Antibody Fv design against a HypC/HybG/HupF family chaperone

A lone arginine stands out in the binding site on this bacterial hydrogenase formation chaperone, a surface otherwise made largely of hydrophobic residues and glycines. All structures and rankings here come from computational prediction, and none from experiment.

Target sequence: MCLGIPGQIIEITDMQNQLATVRIGGVKRQVNVACIIDDQHPIESCVGDWVLVHVGFAMNRIDQDEAAETLGILQEIAAD

Starting Fv: VH: DVQLQESGPSLVKPSQTLSLTCSVTGDSVTSDFWSWIRKFPGNRLEYMGYVFPKGKIFYNPSLKSRISITRDTSKNQYYLDLNSVTTEDTATYYCANGLLSYWGQGTLVTVSA VL: DIVLTQSPATLSVTPGNSVSLSCRASQSVELDLHWYQQKSHESPRLLIKYAAILESGIPSRFRGRGRGTRFRLSINSVETEDFGMYFCQQSLDELMTFGGGTKLEIK

Folding the sequences together gives this model.
Amino acid sequence: MCLGIPGQIIEITDMQNQLATVRIGGVKRQVNVACIIDDQHPIESCVGDWVLVHVGFAMNRIDQDEAAETLGILQEIAAD
Amino acid sequence: DVQLQESGPSLVKPSQTLSLTCSVTGDSVTSDFWSWIRKFPGNRLEYMGYVFPKGKIFYNPSLKSRISITRDTSKNQYYLDLNSVTTEDTATYYCANGLLSYWGQGTLVTVSA
Amino acid sequence: DIVLTQSPATLSVTPGNSVSLSCRASQSVELDLHWYQQKSHESPRLLIKYAAILESGIPSRFRGRGRGTRFRLSINSVETEDFGMYFCQQSLDELMTFGGGTKLEIK
């Protein structure tokens, strides 16, 4: 079940509000990362992670191979 | 199979609070986003807000001073309160899940003296 | 806010012909663009997710395409049950927004 579009966290922009910049294809968006943070995954450790983004939130982590597969399928289907 | 159903009054007087309930079956109110959307006369759709699985809430900034979304996990329901309504709040109100793949049937709420 | 502009506002078609509906975003939403159908007295129904993926149970005569700021929904050989409203919607930003809709009606 794919809830979101793949993106990569490139920097933390607001520690207090748990916001990060995420690269989604060719664009950067501010994304809330609260859903993927816990005691074992502090916010500082999230830079570089691949995530599924929905409604401005990082919903869950995906590995790089999952991200590439998902992006490949989405781009192929949406191409003219 | 997920089903959503809105309930609440169909007529609300100006300056009162519009209160609606969404009852969810087939999924937990804590396992997805749960949304409120309204459709005005003239077919304009507006996203009002949503509640996250862990309870965080987003409100449309245009409604932020008037809107409250809450949930009751024991009843598997979530709620919309819209304060200080005017006739411009007359619309069909829908609840829906996070991908908007499941919608309630909608409930028309008329704001009229 | 990301503004979605749909065109045309109304599209008249004879059943059996094909149509294409347009949605333009004020800024890139990448592939995070979805299409809904709403018939009279019904709730919206998700047709296409992530620009091009057909939702389960949706007939293959529906096709979505596009990326970034320009998106289209095509209906190949329109059937009588296809008449109604069509909306695009983006879910990239935390404030999800809808297009103004295209009414598909019988010519």
């Amino acid at each position: 079940m794919c809830l979101g579009i793949p993106g990569q966290i490139i920097e933390i922009t607001d520690m207090q509000n748990q916001l990060a910049t995420v690269r989604i294809g060719g664009v950067k968006r501010q994304v809330n990362v609260a859903c993927i943070i816990d005691d074992q995954h502090p916010i500082e450790s999230c830079v570089g992670d691949w995530v599924l983004v929905h409604v401005g939130f990082a919903m869950n982590r995906i590995d790089q191979d999952e991200a590439a597969e998902t992006l490949g399928i989405l781009q192929e289907i949406a191409a003219d | 199979d997920v089903q959503l159903q809105e309930s609440g009054p169909s007529l609300v007087k100006p300056s009162q609070t519009l209160s609606l309930t969404c009852s969810v079956t087939g999924d937990s109110v804590t396992s997805d986003f749960w949304s409120w959307i309204r459709k005005f006369p003239g077919n304009r759709l507006e996203y009002m807000g949503y509640v996250f699985p862990k309870g965080k809430i987003f409100y449309n900034p245009s409604l932020k001073s008037r809107i409250s979304i809450t949930r009751d996990t024991s009843k598997n329901q979530y709620y919309l309160d819209l304060n200080s309504v005017t006739t411009e709040d007359t619309a069909t109100y829908y609840c829906a899940n996070g991908l908007l793949s499941y919608w309630g049937q909608g409930t028309l709420v008329t704001v009229s003296a | 806010d990301i503004v979605l502009t749909q065109s045309p506002a109304t599209l008249s078609v004879t059943p059996g012909n094909s149509v294409s509906l347009s949605c333009r975003a004020s800024q890139s939403v990448e592939l995070d663009l979805h299409w809904y159908q709403q018939k009279s007295h019904e709730s919206p129904r998700l047709l296409i997710k992530y620009a091009a993926i057909l939702e389960s149970g949706i007939p293959s005569r529906f096709r979505g395409r596009g990326r970034g700021t320009r998106f289209r929904l095509s209906i190949n050989s329109v059937e009588t049950e296809d008449f109604g409203m069509y909306f695009c919607q983006q879910s990239l930003d935390e404030l999800m927004t809808f297009g103004g809709g295209t009414k598909l009606e019988i010519k």

Numbering runs sequentially along each chain. Antibody residues are marked VH or VL, and the parent is the best design so far.

In the starting model, VL D93 forms a salt bridge with that arginine, target R29. The VH loops cover target L3, C35, H54, V55, F57 and M59, while VL reaches the helix carrying target L74 to A78.

1. VL L31F ranks higher than the starting design and becomes the parent. The CDR-L1 leucine lies against target L74 and Q75, and phenylalanine keeps both while also reaching L71 and A78. The larger ring probably covers this mostly nonpolar helix face more fully. VL R63 gains a hydrogen bond to the target backbone, while VH Y50 and VL E30 lose theirs.

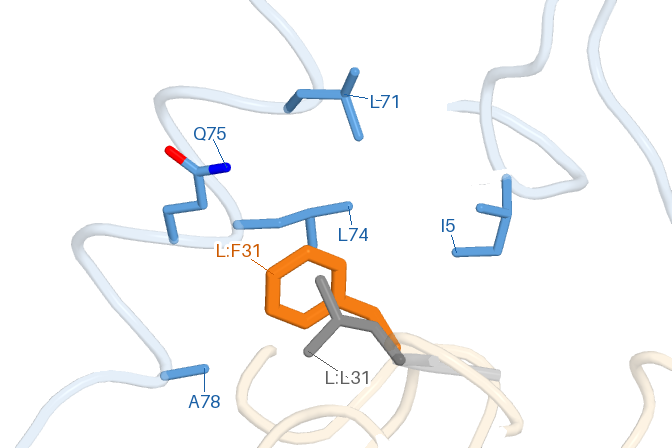
VL L31F near target L71, L74, Q75 and A78, with the old side chain in gray, the new one in orange and target residues in blue. Dashes in these pictures mark polar contacts in a single prediction; the text follows the consensus of the predictions, so the two can differ.

2. VL D32F ranks far lower than the parent. The CDR-L1 aspartate rests on target I5, which looks like a suitable partner for a hydrophobic ring. Yet the candidate yields no reliable model of the complex, leaving no contacts to explain the drop.

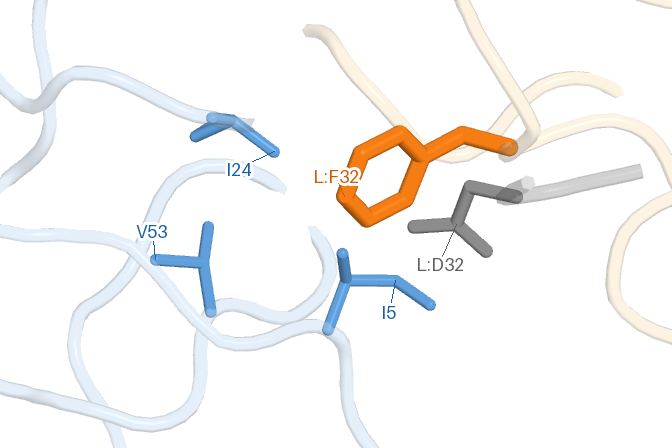
VL D32F near target I5, I24 and V53.

3. With VL E30D/M96L, the candidate ranks far lower. In CDR-L1, VL E30 lies along target I24 and G25, whereas the shorter aspartate leaves them for a salt bridge with R29. Leucine at VL 96 in CDR-L3 touches target V55 just as methionine does, and farther off, VL R65 loses its salt bridge to target D80. The contacts cast more suspicion on VL E30D, though neither edit is tested alone.

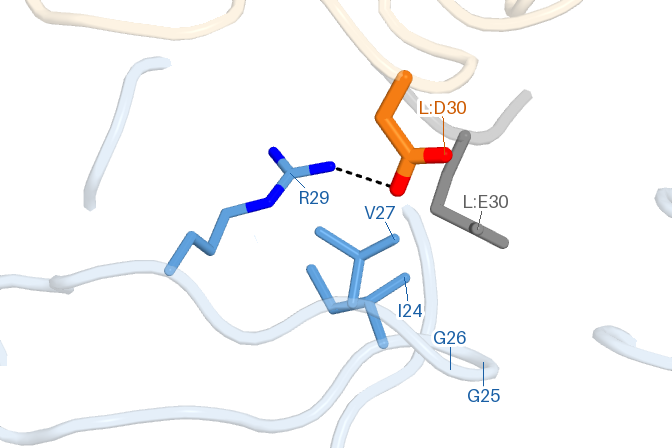
VL E30D near target I24, G25, G26, V27 and R29.

4. For VL S28R, the ranking is far lower. The CDR-L1 serine only grazes target V27 and R29, and arginine finds no lasting partner. The Fv shifts, with VL E30 leaving target I24 and G25 and VL F31 leaving Q75. A long, positive side chain may be hard to accommodate so near target R29.

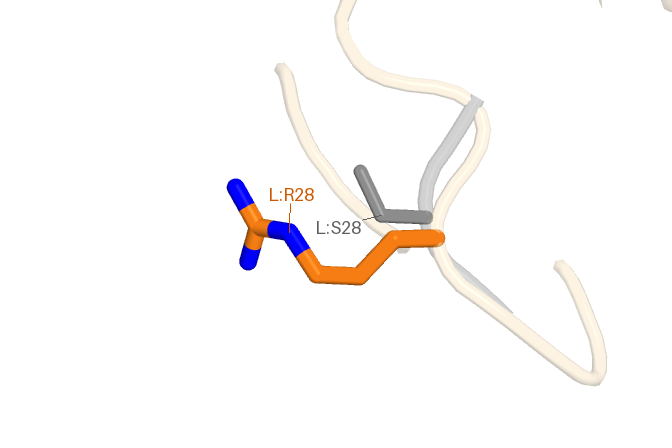
VL S28R, with the old binder overlaid on the new pose and no target residue near enough to show.

5. VL M96A ranks about level with the parent, which stays in place. Alanine keeps only a faint version of the methionine's contact with target V55, and VL E30 regains its hydrogen bond to the backbone of target G26. Either the methionine contributes little or the two changes offset each other.

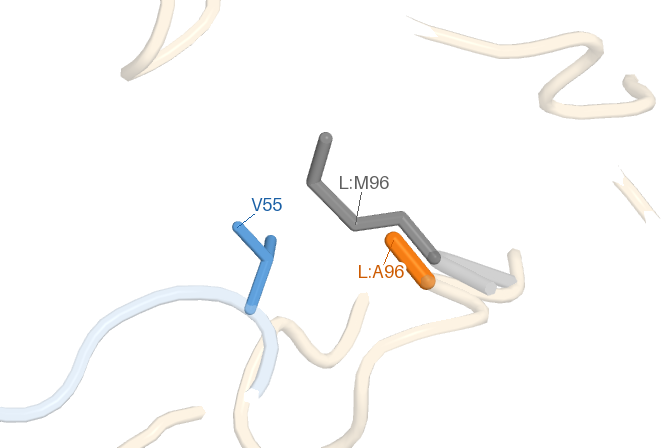
VL M96A beside target V55.

6. The pair VH Y50S/VL L92I ranks lower. Serine at VH 50 in CDR-H2 gives up the tyrosine's contact with target V55. In CDR-L3, VL L92 touches target I24 and R29 and makes a backbone hydrogen bond with G56, but isoleucine keeps only R29. Both edits remove nonpolar contact, so either could account for the loss.

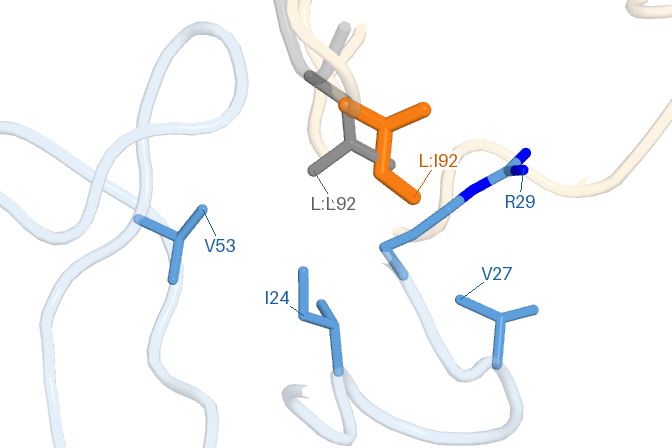
VL L92I near target I24, V27, R29 and V53.

7. VL L92S leaves the candidate ranked far lower. Serine merely brushes target R29 and G56, losing the leucine's contact with I24 and the backbone hydrogen bond. As the Fv moves, VL E30 leaves target I24 and G25, and VL A52 leaves A78. This single edit suggests that the leucine helps seat the whole VL surface.

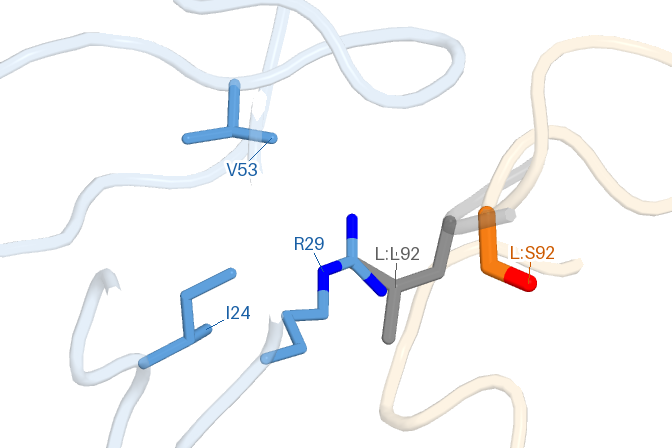
VL L92S near target I24, R29 and V53.

8. VL A52F/D93W ranks far lower. In the parent, VL A52 of CDR-L2 sits against target I77 and A78, and VL D93 pairs with target R29. The candidate has no dependable pose. Crowding at the helix and removal of the salt bridge are both plausible causes, and they cannot be separated here.

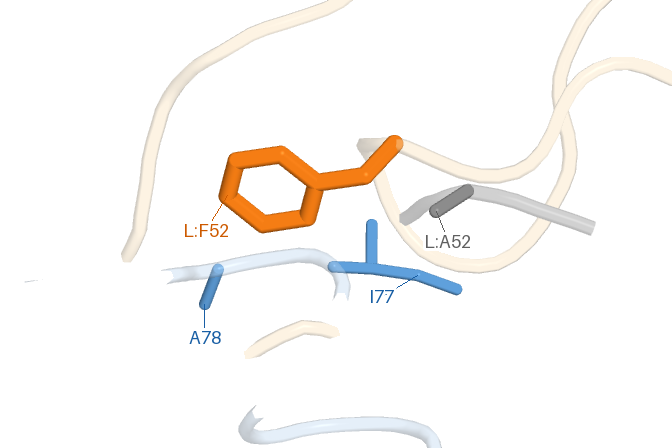
VL A52F beside target I77 and A78.

9. The candidate with VH L99I/VL L92F ranks far lower. Isoleucine at VH 99 in CDR-H3 preserves the contact with target L3. Phenylalanine at VL 92 lies on target R29 and bonds to it through its backbone, but loses I24 and G56. VL E30 and VL A52 shed the same contacts as in candidate 7, hinting that hydrophobicity alone is not enough at VL 92, although the VH edit may contribute.

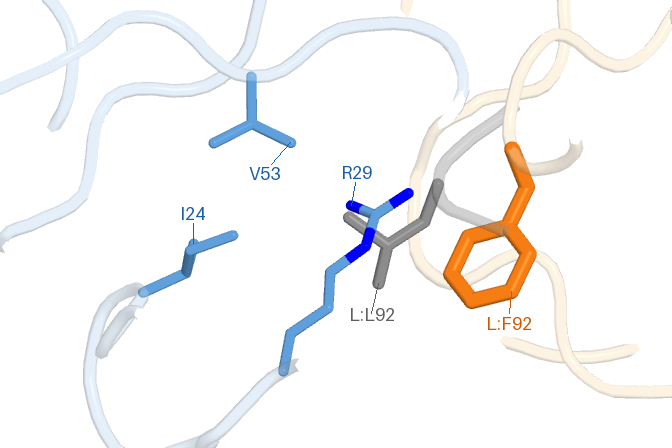
VL L92F near target I24, R29 and V53.

10. Combining VL F31S/L92F gives a lower ranking. Serine gives up the ring's entire contact with the target helix, and phenylalanine at VL 92 retains only target R29. The pose changes, and VL E30 and VL D32 both form salt bridges with target R29. These ion pairs apparently do not repay the lost packing.

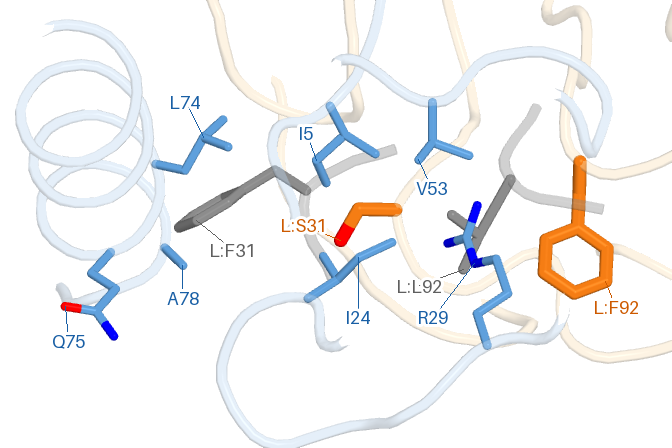
VL F31S/L92F near target I5, I24, R29, L74, Q75 and A78.

11. VH F52Y/VL S91I ranks lower than the parent. In CDR-H2, VH F52 touches target V55 and F57, while tyrosine holds only F57. Isoleucine at VL 91 in CDR-L3 loses the serine's backbone hydrogen bond with target V55. VH Y50 and VH K56 also come away from target V55 and F57 respectively, so a looser fit on this loop may be the cause, with neither edit singled out.

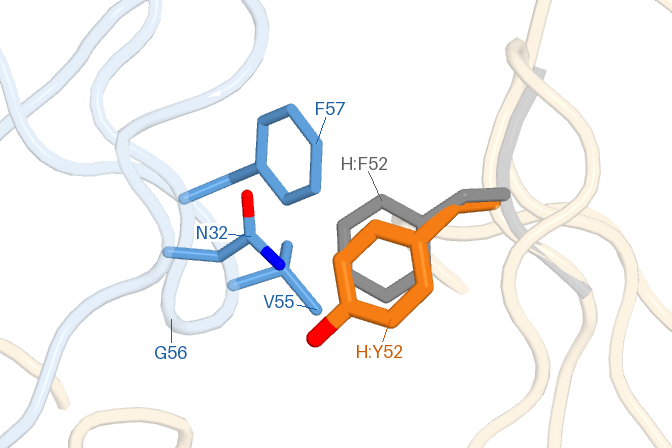
VH F52Y near target V55, G56 and F57, with the old binder overlaid on the new pose.

12. With VL Q27E, the ranking is essentially unchanged, and the parent is kept. The CDR-L1 glutamine hardly reaches target R29, whereas glutamate forms a salt bridge with it. The arginine already pairs with VL D93, which may be why another acid adds so little.

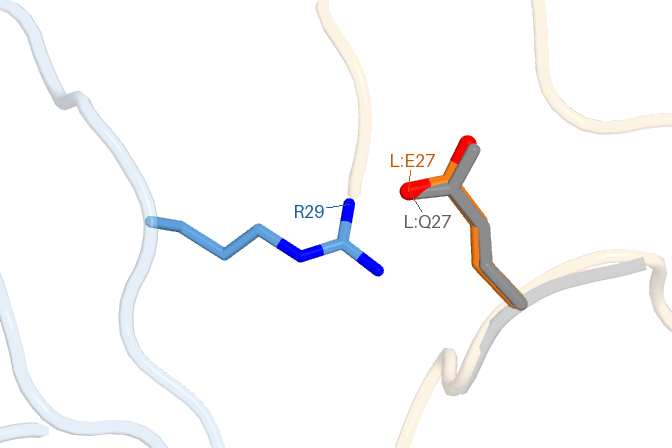
VL Q27E beside target R29.

13. VL S28K/L92I ranks lower. Lysine loses the serine's light touch on target V27 and R29, and isoleucine again keeps R29 without I24 or G56. The Fv shifts much as in candidate 4, with VL E30 leaving target I24 and G25 and VL F31 leaving Q75. This fits a dislike of long, positive residues at VL 28, but VL L92I could share the blame.

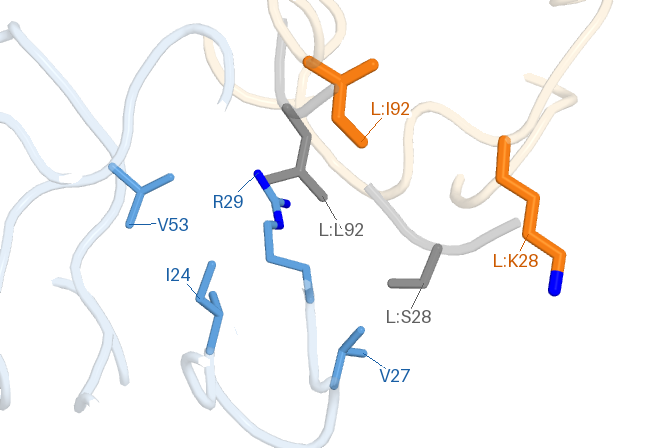
VL S28K/L92I near target I24, V27, R29 and V53.

14. VH P53K/VL L54R ranks higher, and both edits pass into the new parent. Neither original residue has a steady target contact, nor does the new arginine in CDR-L2. The lysine in CDR-H2 meets target C35, while VH F52 gains C35 and M59, VH F33 gains F57, and VH Y50 leaves V55. Removing the proline may let the loop settle onto this hydrophobic patch, though an indirect effect of the VL edit remains possible.

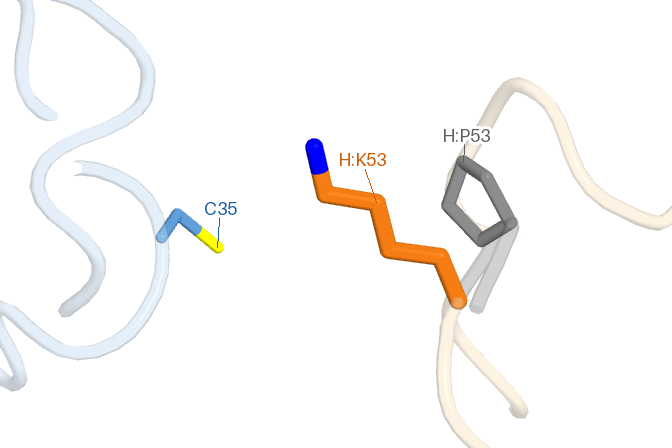
VH P53K beside target C35.

15. VH K56I/VL D32F ranks higher and becomes the parent. VH K56 in CDR-H2 has no steady contact by now, and isoleucine there lies against target F57. Phenylalanine at VL 32 extends the aspartate's contact with target I5 to I24 and V53. VH G98, VL S91 and VL L92 lose backbone hydrogen bonds, while VL E30 and VL Y50 gain bonds to target G26 and H54. Replacing charges with nonpolar groups plausibly suits both patches. However, VL D32F alone ranks far lower in candidate 2, so its value seems to depend on VH K56I, the edits of candidate 14, or both.

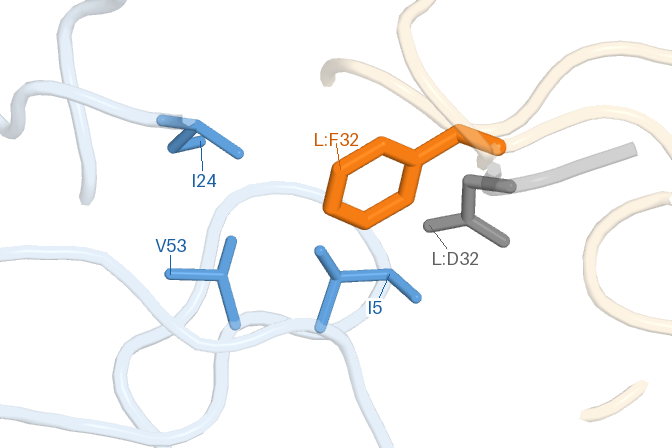
VL D32F near target I5, I24 and V53.

Candidate 15 is the best design overall. It carries VH P53K/K56I and VL L31F/D32F/L54R, ranks far higher than the start, and has a confidently predicted interface.

Final Fv: VH: DVQLQESGPSLVKPSQTLSLTCSVTGDSVTSDFWSWIRKFPGNRLEYMGYVFKKGIIFYNPSLKSRISITRDTSKNQYYLDLNSVTTEDTATYYCANGLLSYWGQGTLVTVSA VL: DIVLTQSPATLSVTPGNSVSLSCRASQSVEFFLHWYQQKSHESPRLLIKYAAIRESGIPSRFRGRGRGTRFRLSINSVETEDFGMYFCQQSLDELMTFGGGTKLEIK

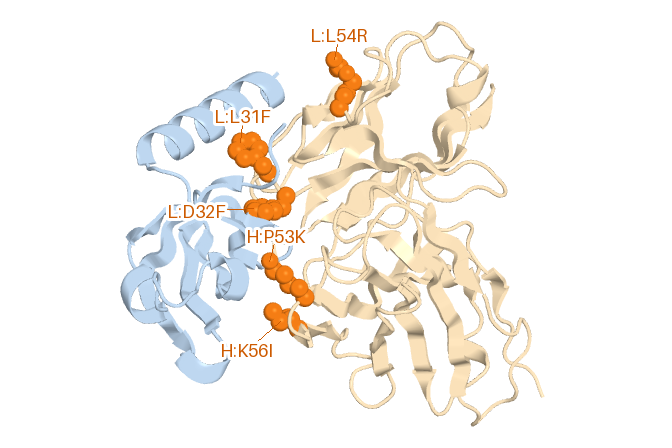
The final complex, with the target in pale blue, the Fv in pale orange and side chains that differ from the start as orange spheres.

The predictions favor a binder that covers this target's hydrophobic patches. The helix around target L74 to A78 suits phenylalanine at VL 31, the only gain traced to a single edit, with a small VL A52 alongside. Target C35, H54, F57 and M59 are covered by nonpolar side chains at VH 33, 52, 56 and 99. Target I5, I24 and V53 accept phenylalanine at VL 32, but only in the company of the other late edits.

Around target R29, the models favor keeping leucine at VL 92, aspartate at VL 93 and a glutamate at VL 30 that lies along target I24 and G25, though the acids are only changed in paired edits. VL 27 tolerates glutamate and VL 96 tolerates alanine. The predictions argue against long, positive residues at VL 28, replacing VL L92, and trading packing for more salt bridges to target R29.